# Fitting a nanobody to a charged helical face of a ferritin family protein

A surface rich in glutamate and lysine poses a chemical problem: its charges are well solvated, and a binder must repay any water it displaces with hydrogen bonds, salt bridges or nonpolar packing. The site studied here, on a ferritin family protein from a Syntrophomonadaceae bacterium, mixed such residues with hydrophobic ones across helices and neighbouring loops.

Target sequence: MGWSTLKFSGEEIIEIALQMEESGKLFYETALPLAESDKLKEMLAYLAKEEEKHYQTFLSLGEQLKYQVRPNESYAGEYEDYVKSLIDSHIFKLTEVEDLVKEIKKDRDIIRFAINFEKDSIAIFQEFRNASNKEGAEILEKLINEEKEHIKKISQFFHSM

Starting nanobody (VHH): QVQLQESGGGLVQAGGSLRLSCAASGTLLSRYYVGWYRQAPGKERELVAGISILGKTNYADSVKGRFTISRDNAKNTVYLQMNSLKPEDTAVYYCAVGRIVGTARDDEYDYWGQGTQVTVSS

Structure prediction before any mutation:
């Protein structure tokens, strides 16, 4: 009943990526006023801007791919179910962000959620790279590397607390 | 706070037309999957039409060729143009938004409007 009927066409992959970037931006923007540290507020603002940049990148990629997209044949069976499960567990509904921010008590809660969000994004983008043509895979590799840099920045901030 | 407001419903004779509007506040509709659902008395809610972030549309078989969904990003509004209306189109029409791609299921939408009544007389 609750499972998506996605076939992982290029358009569907890009639509999912757009929703992931919007969910991340929404989280960072919603968490920002709850942060106590001015440095954390600056980092959340930076991360929200990075998510918007990635959103625009995916919009551009969607325009390039809509005419040349083919499903990756390795997405059959159990692998397809795995990827759908990753997506369903990651893309926040609007109300889920509201519930998540109610659980924030300390700056460390924000940091924990941020790291997990970035990790989940990398996992999903790696699967999308496997499904993409050469041009899409190159763009996804760049975005994956940027998400990895985000994890480094968040981790460095956490250790300096 | 995300809020959705439907408008444009009313009473119309069979063969007539109506245009429903779904205006949003607290979010940008261009950033989400938007669906129109309807519910007739004593029946389950059913998807009528949907529009994806990239503009891909889908329709229930019962309305194909008669209904058109569209989005006006400048007005932050989604429309349902309903032509050649039939008495069986009589229902409360709801708009809904979510972050779901492809064929949307009704339990995957985050926010729903209050609904607007459409009544088609024979």
């Amino acid at each position: 009943m609750g499972w998506s009927t996605l076939k992982f066409s290029g358009e569907e992959i890009i639509e999912i990526a757009l929703q992931m970037e919007e969910s991340g931006k929404l989280f960072y923007e919603t968490a920002l006023p709850l942060a106590e540290s001015d440095k954390l507020k600056e980092m959340l603002a930076y991360l929200a801007k990075e998510e918007e940049k990635h959103y625009q990148t995916f919009l551009s990629l969607g325009e390039q791919l809509k005419y040349q997209v083919r499903p990756n044949e390795s997405y059959a069976g159990e692998y397809e179910d795995y990827v759908k499960s990753l997506i369903d567990s990651h893309i926040f509904k609007l109300t889920e962000v509201e519930d998540l921010v109610k659980e924030i008590k300390k700056d460390r809660d924000i940091i924990r959620f941020a790291i997990n969000f970035e990790k989940d994004s990398i996992a999903i983008f790696q699967e999308f790279r496997n499904a993409s043509n050469k041009e899409g895979a190159e763009i996804l590799e760049k975005l994956i590397n940027e998400e990895k840099e985000h994890i480094k920045k968040i981790s460095q901030f956490f250790h300096s607390m | 706070q995300v809020q959705l407001q439907e408008s444009g419903g009313g009473l119309v004779q069979a063969g007539g037309s109506l245009r429903l509007s779904c205006a949003a506040s607290g979010t940008l509709l261009s950033r989400y999957y938007v669906g129109w659902y309807r519910q007739a008395p004593g029946k389950e809610r059913e998807l009528v039409a949907g529009i994806s972030i990239l503009g891909k549309t889908n329709y229930a078989d019962s309305v194909k060729g008669r209904f058109t969904i569209s989005r006006d990003n400048a007005k932050n509004t989604v429309y349902l143009q309903m032509n050649s209306l039939k008495p069986e189109d009589t229902a409360v029409y709801y708009c809904a938004v979510g972050r779901i791609v492809g064929t949307a299921r009704d339990d995957e939408y985050d926010y729903w409007g209050q609904g607007t009544q459409v009544t088609v007389s024979s």

Every structure and binding outcome described here came from computation, with no experimental measurement. Residues were numbered sequentially along each chain, without an antibody numbering scheme. A script chose the nanobody substitutions, and each design was built on and compared with the template, the best design up to that point.

## The CDR2 contact and the reach of CDR3

The first design was I53P/L54W/R99M/G102Q. In CDR2, Ile53 and Leu54 made backbone hydrogen bonds to target Glu15 and packed on target Leu18. In CDR3, Arg99 hydrogen-bonded to the backbone of target Phe92 and Lys93, while Gly102 had no regular partner. Predicted binding was sharply reduced, and no reliable pose emerged. Proline lacks a backbone NH and methionine cannot replace arginine's hydrogen bonds, but no single cause could be isolated.

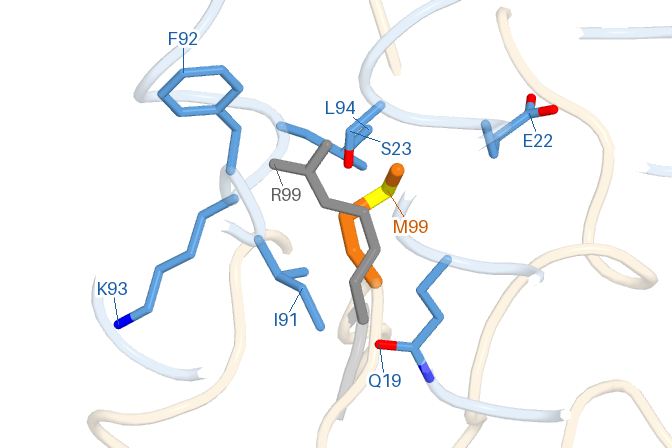
R99M overlaid on the template's pose near target Gln19, Phe92 and Lys93, with the old side chain gray, the new one orange and target residues blue. In every panel, a dashed line is a polar contact in that particular model; some don't hold up in repeat predictions, and the text doesn't count them.

A104G removed a methyl group from a CDR3 residue with no lasting target contact. Predicted binding was unchanged. Gly104 also stayed clear, and new packing between the nanobody's Val101 and target Ile91 brought no evident benefit.

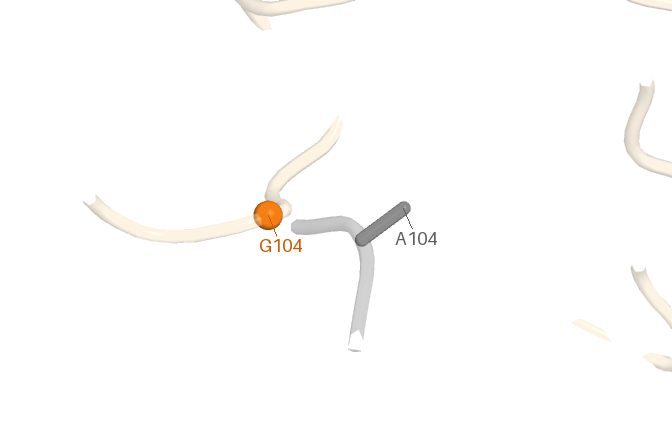
A104G, with no target residue close enough to be drawn.

In Y32H/D110V, CDR1 Tyr32 had packed on target Glu22 and Leu94, and CDR3 Asp110 had lain against target Lys93 and Leu94, bonding to the latter's backbone. The pair was expected to enhance affinity and became the template. His32 made no stable contact and Val110 only grazed target Glu96, but the pose shifted: Gly102 gained a backbone hydrogen bond to target Gln19, and Glu108 a salt bridge to target Lys93, while Arg99 left target Phe92 and Lys93. The new seating, or one fewer carboxylate near an acidic surface, may have explained the gain.

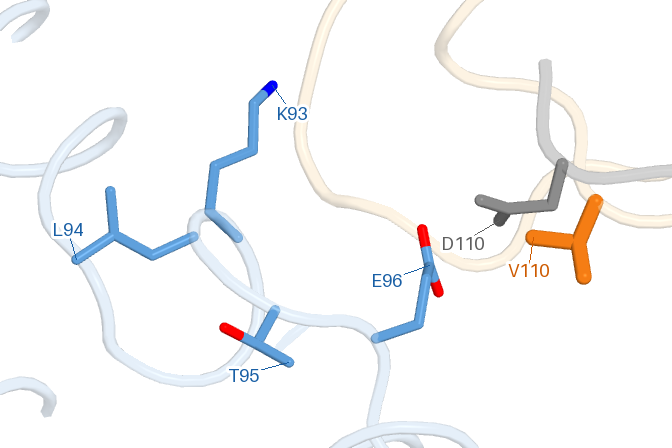
D110V beside target Lys93, Leu94, Thr95 and Glu96.

T103V replaced a hydroxyl with a methyl where CDR3 packed on target Trp3. Predicted binding held level. Val103 lost the contact while Glu108 added packing on target Lys93, suggesting that the hydroxyl was dispensable here.

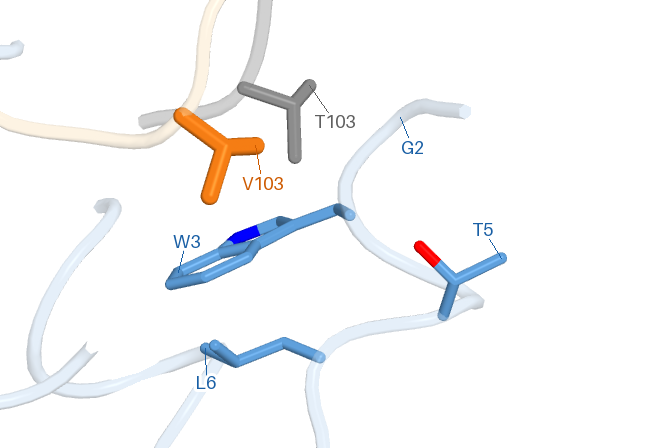
T103V near target Gly2, Trp3, Thr5 and Leu6.

## CDR3 along target Gln19 and Lys93

Y33A/R99L/G102S/E108V altered Tyr33, which had no consistent contact, Arg99, which brushed target Gln19, and the Gly102 and Glu108 links to target Gln19 and Lys93. This design was expected to reduce affinity. The pose moved, both polar links disappeared and Leu99 made only glancing contacts, so lost bonds plausibly went unreplaced.

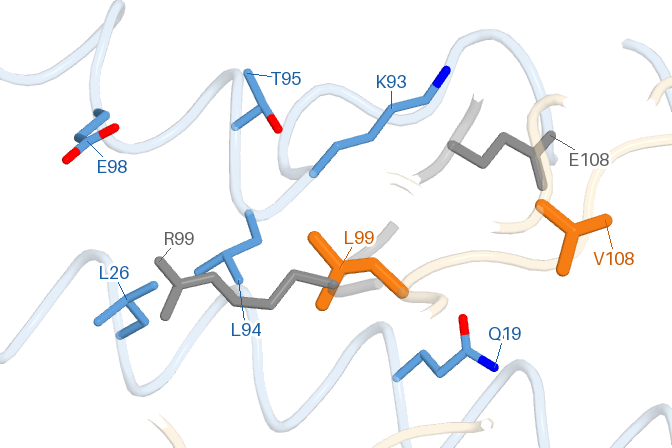
R99L and E108V near target Gln19, Lys93 and Leu94.

Y33V/R99Y/V101I/R105F again changed Tyr33 and Arg99, along with Val101, which rested on target Met20, and Arg105, which skimmed target Gly2. Predicted binding was reduced. In a shifted pose, Val33 reached target Trp3, Tyr99 bonded to the backbone of target Leu94, and Ile101 packed on target Ile16 and Ile87. Phe105 found no partner and Gly102 lost its hydrogen bond. Removing two positive charges near an acidic target may have outweighed the added packing.

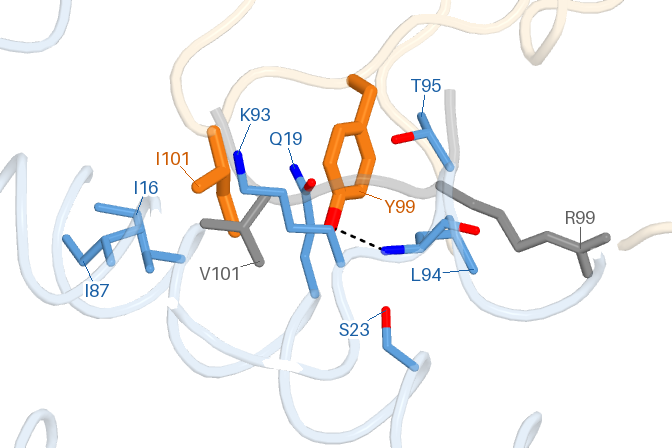
V101I and R99Y among target Ile16, Gln19, Ile87, Lys93 and Leu94.

V101Y put an aromatic ring in place of the valine on target Met20. There was no real change in predicted binding. Tyr101 packed on target Met20, Ile87, His90 and Lys93 and hydrogen-bonded to target Gln19 and His90. The position evidently had room, but the extra contacts did not explain the flat result.

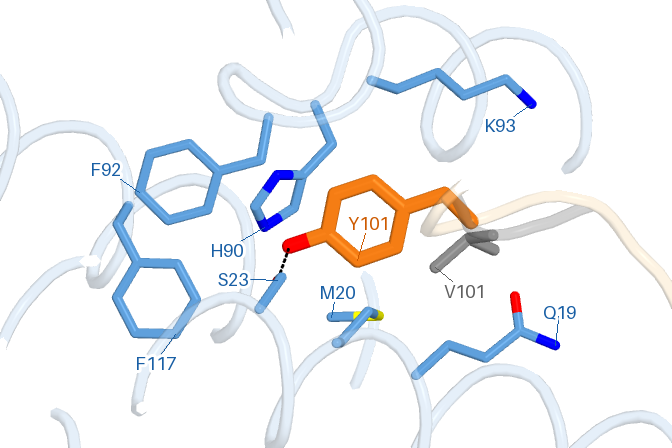
V101Y among target Gln19, Met20, His90 and Lys93.

R99W exchanged the arginine at the edge of target Gln19 for an indole. Predicted binding stayed about the same. As the pose shifted, Trp99 packed on target Gln19 and Lys93 and made a backbone hydrogen bond to that glutamine. Gly102 lost its own bond and Glu108 approached the like-charged target Asp88, so gains and losses may have cancelled.

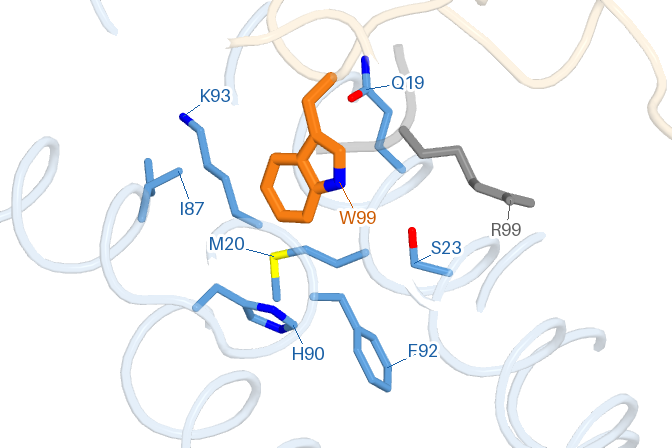
R99W near target Gln19 and Lys93, with the old binder overlaid on the new pose.

## Target Glu15 and the neighbouring groove

S52T added a methyl to the CDR2 serine that hydrogen-bonded to target Glu15. Predicted binding improved, and the substitution was carried forward. Thr52 kept the bond and also packed on the glutamate, while the nanobody's Leu47 and Asn58 met target Trp3. Threonine probably suited the site because it added surface while preserving the hydroxyl.

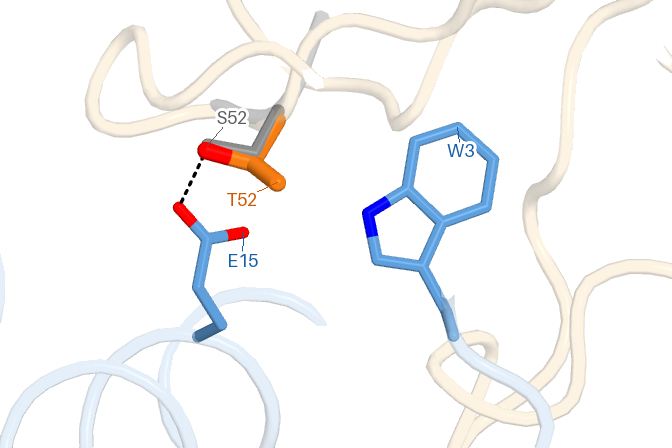
S52T with target Glu15 and Trp3.

I53E/V101D/A104M/E108S changed Ile53, packed on target Glu15 and Leu18, and Glu108, paired with target Lys93. Val101 had only lightly touched target Gln19 and Lys93, and Ala104 target Trp3 and Ser4. A large reduction in affinity was predicted, and the complex could not be placed with confidence. Putting a carboxylate beside target Glu15 and removing the salt bridge were both plausible contributors.

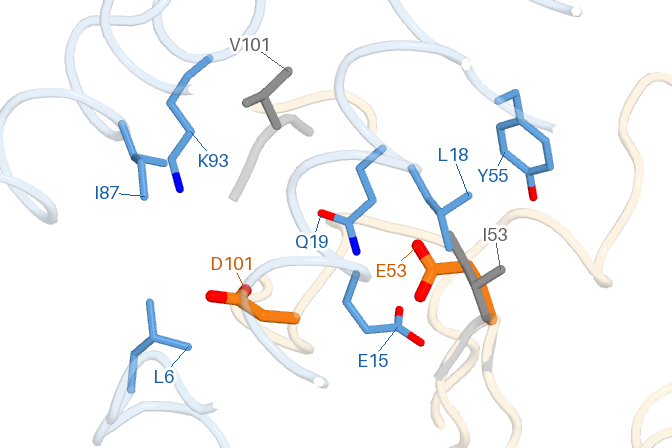
V101D and I53E overlaid on the template's pose near target Glu15, Leu18, Gln19 and Lys93.

L54K/I100R introduced two positive charges. Leu54 had packed on target Ile14, Glu15, Leu18 and Gly62, and Ile100 on target Lys93. Predicted binding fell steeply, leaving no dependable pose. Local chemistry probably mattered more than the target's overall acidity: the lysine would face a largely hydrophobic patch, and the arginine another cation.

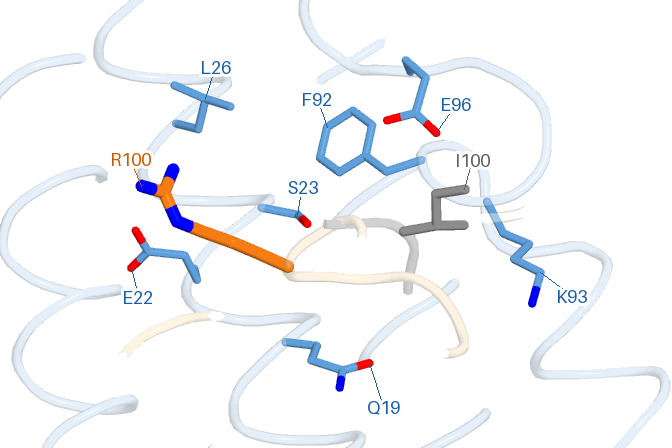
I100R overlaid on the template's pose near target Gln19, Phe92, Lys93 and Glu96.

Y33V/I100L/V101I/A104G kept all four positions uncharged. Tyr33 now lay on target Trp3 and Ile100 on target Lys93, while Val101 and Ala104 made their same marginal contacts. Predicted binding was improved, making this the template. Leu100 settled on target Ser23, Leu26 and Val97, Ile101 packed between target Gln19, Met20, His90 and Phe92, and Arg99 formed a salt bridge with target Glu96. Val33 and Gly104 hardly engaged the target. A better fit of CDR3 between helix and loop seemed likely, although no substitution could be credited alone. Y33V and V101I had also appeared in a design with reduced predicted binding, so context apparently mattered.

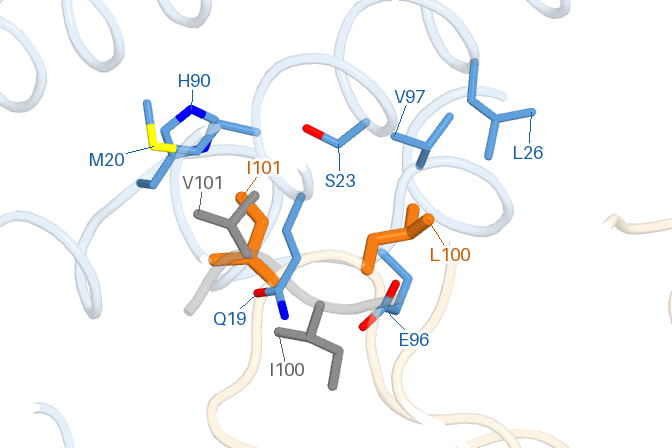
V101I and I100L among target Gln19, Met20, Ser23, Leu26, His90 and Val97.

T103P replaced a threonine whose backbone now hydrogen-bonded to target Ser4. The model showed reduced binding. Pro103 packed on target Trp3 without that bond, and Leu100 took over Ile101's contacts with target Gln19 and Met20. Since valine had been tolerated earlier, proline's rigid backbone and missing NH were the likelier problem.

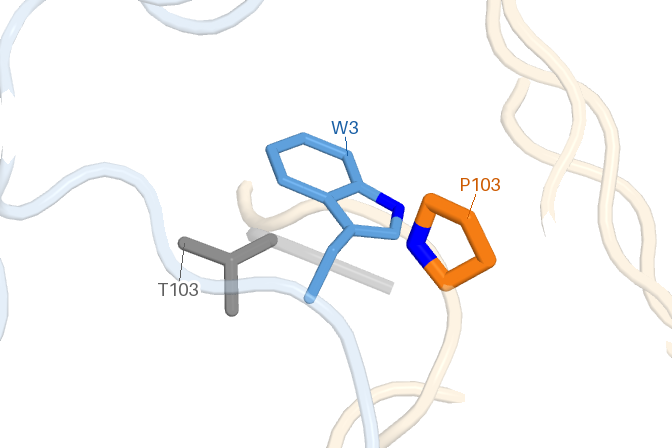
T103P beside target Trp3, with the old binder overlaid on the new pose.

L100D placed a carboxylate where leucine packed on target Ser23, Leu26 and Val97. It was expected to reduce affinity. Asp100 hydrogen-bonded to the backbone of target Val97 but lost the packing, probably a poor exchange so close to target Glu96.

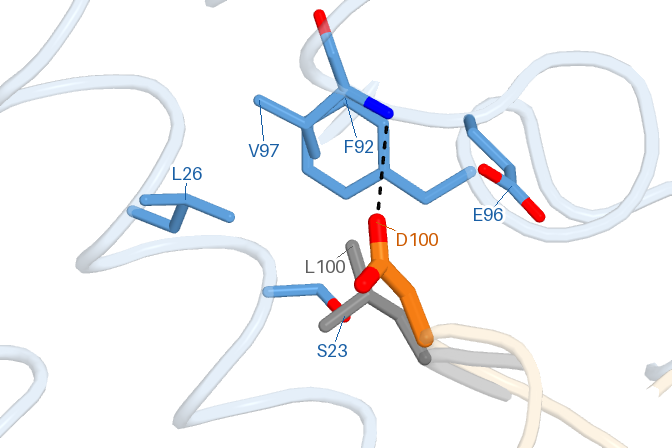
L100D near target Ser23, Leu26, Glu96 and Val97.

## CDR1 and the margins of the interface

R31I replaced the CDR1 arginine that formed salt bridges with target Glu22 and Glu52 and packed on target Tyr55, close to the like-charged target Lys25. Predicted binding was greatly reduced. Of those partners, Ile31 kept only packing on target Glu22, and the pose shifted, breaking Ile53's bond to target Glu15 and Tyr111's to target Glu98. A new salt bridge from Lys56 to target Glu11 did not compensate, suggesting that the arginine anchored the wider interface.

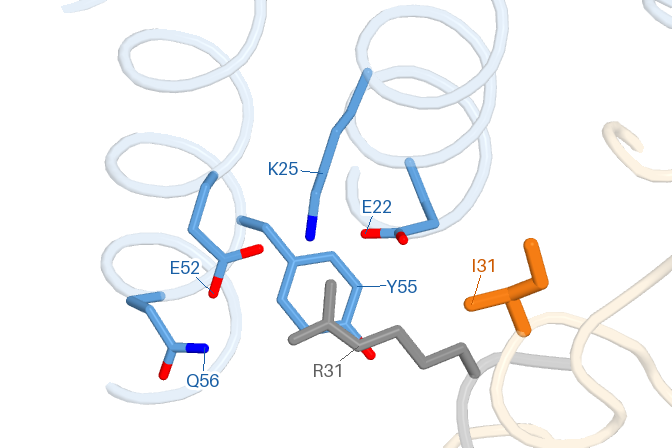
R31I among target Glu22, Lys25, Glu52 and Tyr55.

Y59R changed a CDR2 tyrosine that just reached target Trp3. Predicted binding was unaffected. Arg59 had no persistent contact, consistent with a peripheral position.

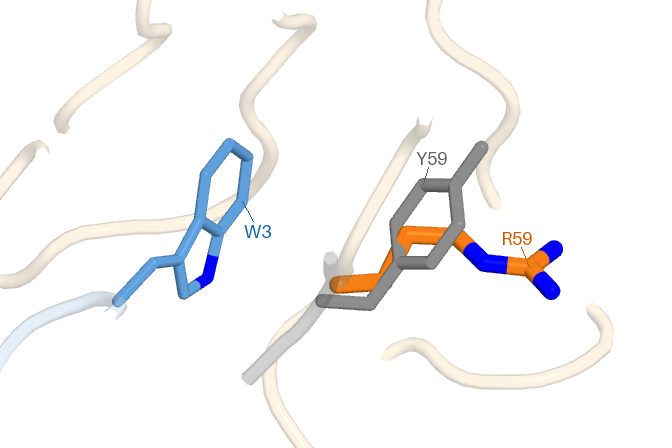
Y59R near target Trp3.

L100F enlarged the leucine lying on target Ser23, Leu26 and Val97. Modelled binding was essentially unchanged. Phe100 merely brushed target Gln19, but Val33 gained packing on target Trp3 and Thr103 on target Leu6. These may have offset the loss, and the contrast with aspartate suggested a preference for nonpolar residues.

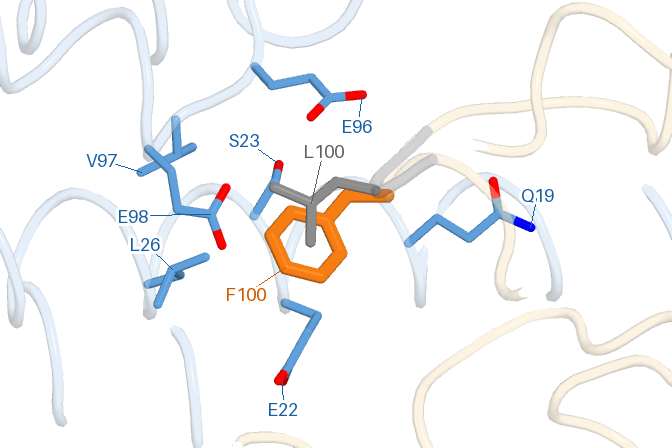
L100F near target Gln19, Ser23, Leu26 and Val97.

D106E lengthened a CDR3 acid that scarcely met target Met1 and Trp3. This substitution was expected to enhance affinity and was retained. Glu106 made no regular target contact, and the only gain was Ile53 packing on target Gln19, so the contacts left the improvement largely unexplained.

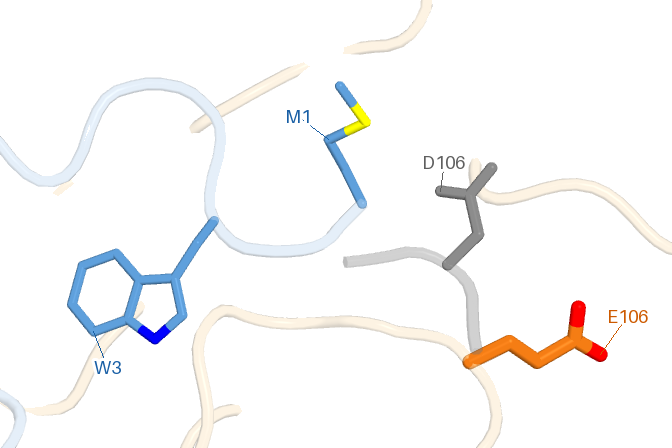
D106E near target Met1 and Trp3.

## What the site favored

The best design carried Y32H/Y33V/S52T/I100L/V101I/A104G/D106E/D110V, with a confidently modelled interface and predicted binding far better than the start.

Final sequence: QVQLQESGGGLVQAGGSLRLSCAASGTLLSRHVVGWYRQAPGKERELVAGITILGKTNYADSVKGRFTISRDNAKNTVYLQMNSLKPEDTAVYYCAVGRLIGTGREDEYVYWGQGTQVTVSS

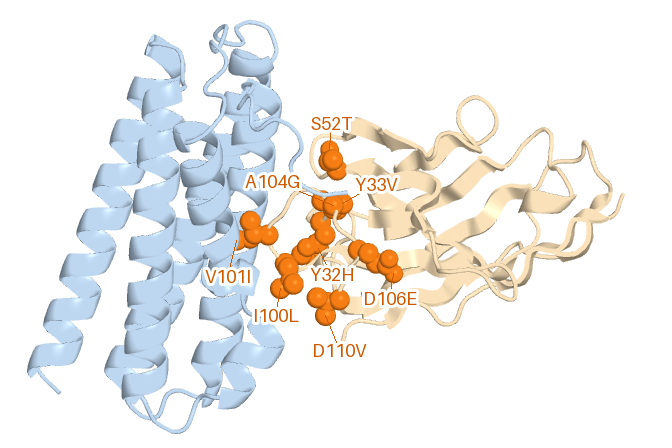
The whole final complex, with the target pale blue, the binder pale orange and side chains that differed from the start as orange spheres.

The predictions favored arginine at nanobody position 31, bridging target Glu22 and Glu52, the clearest requirement isolated by a single substitution. Around target Glu15, they favored threonine at 52 and were consistent with keeping aliphatic residues and their backbone hydrogen bonds at 53 and 54, against target Leu18 and Ile14.

In CDR3, the favored arrangement had nonpolar residues at 100 and 101, with Leu100 finally resting on target Thr95 and Glu96, and Ile101 between target Met20 and Phe92. Around them, Arg99 paired with target Glu96 and Glu98, Gly102 bonded to target Gln19, and Glu108 paired with target Lys93, although their individual importance remained uncertain.

The models disfavored isoleucine in place of Arg31, aspartate at 100 and proline at 103, as well as combinations that put charges on the hydrophobic CDR2 contacts. Aromatic bulk alone at 99, 100 or 101 brought no predicted gain.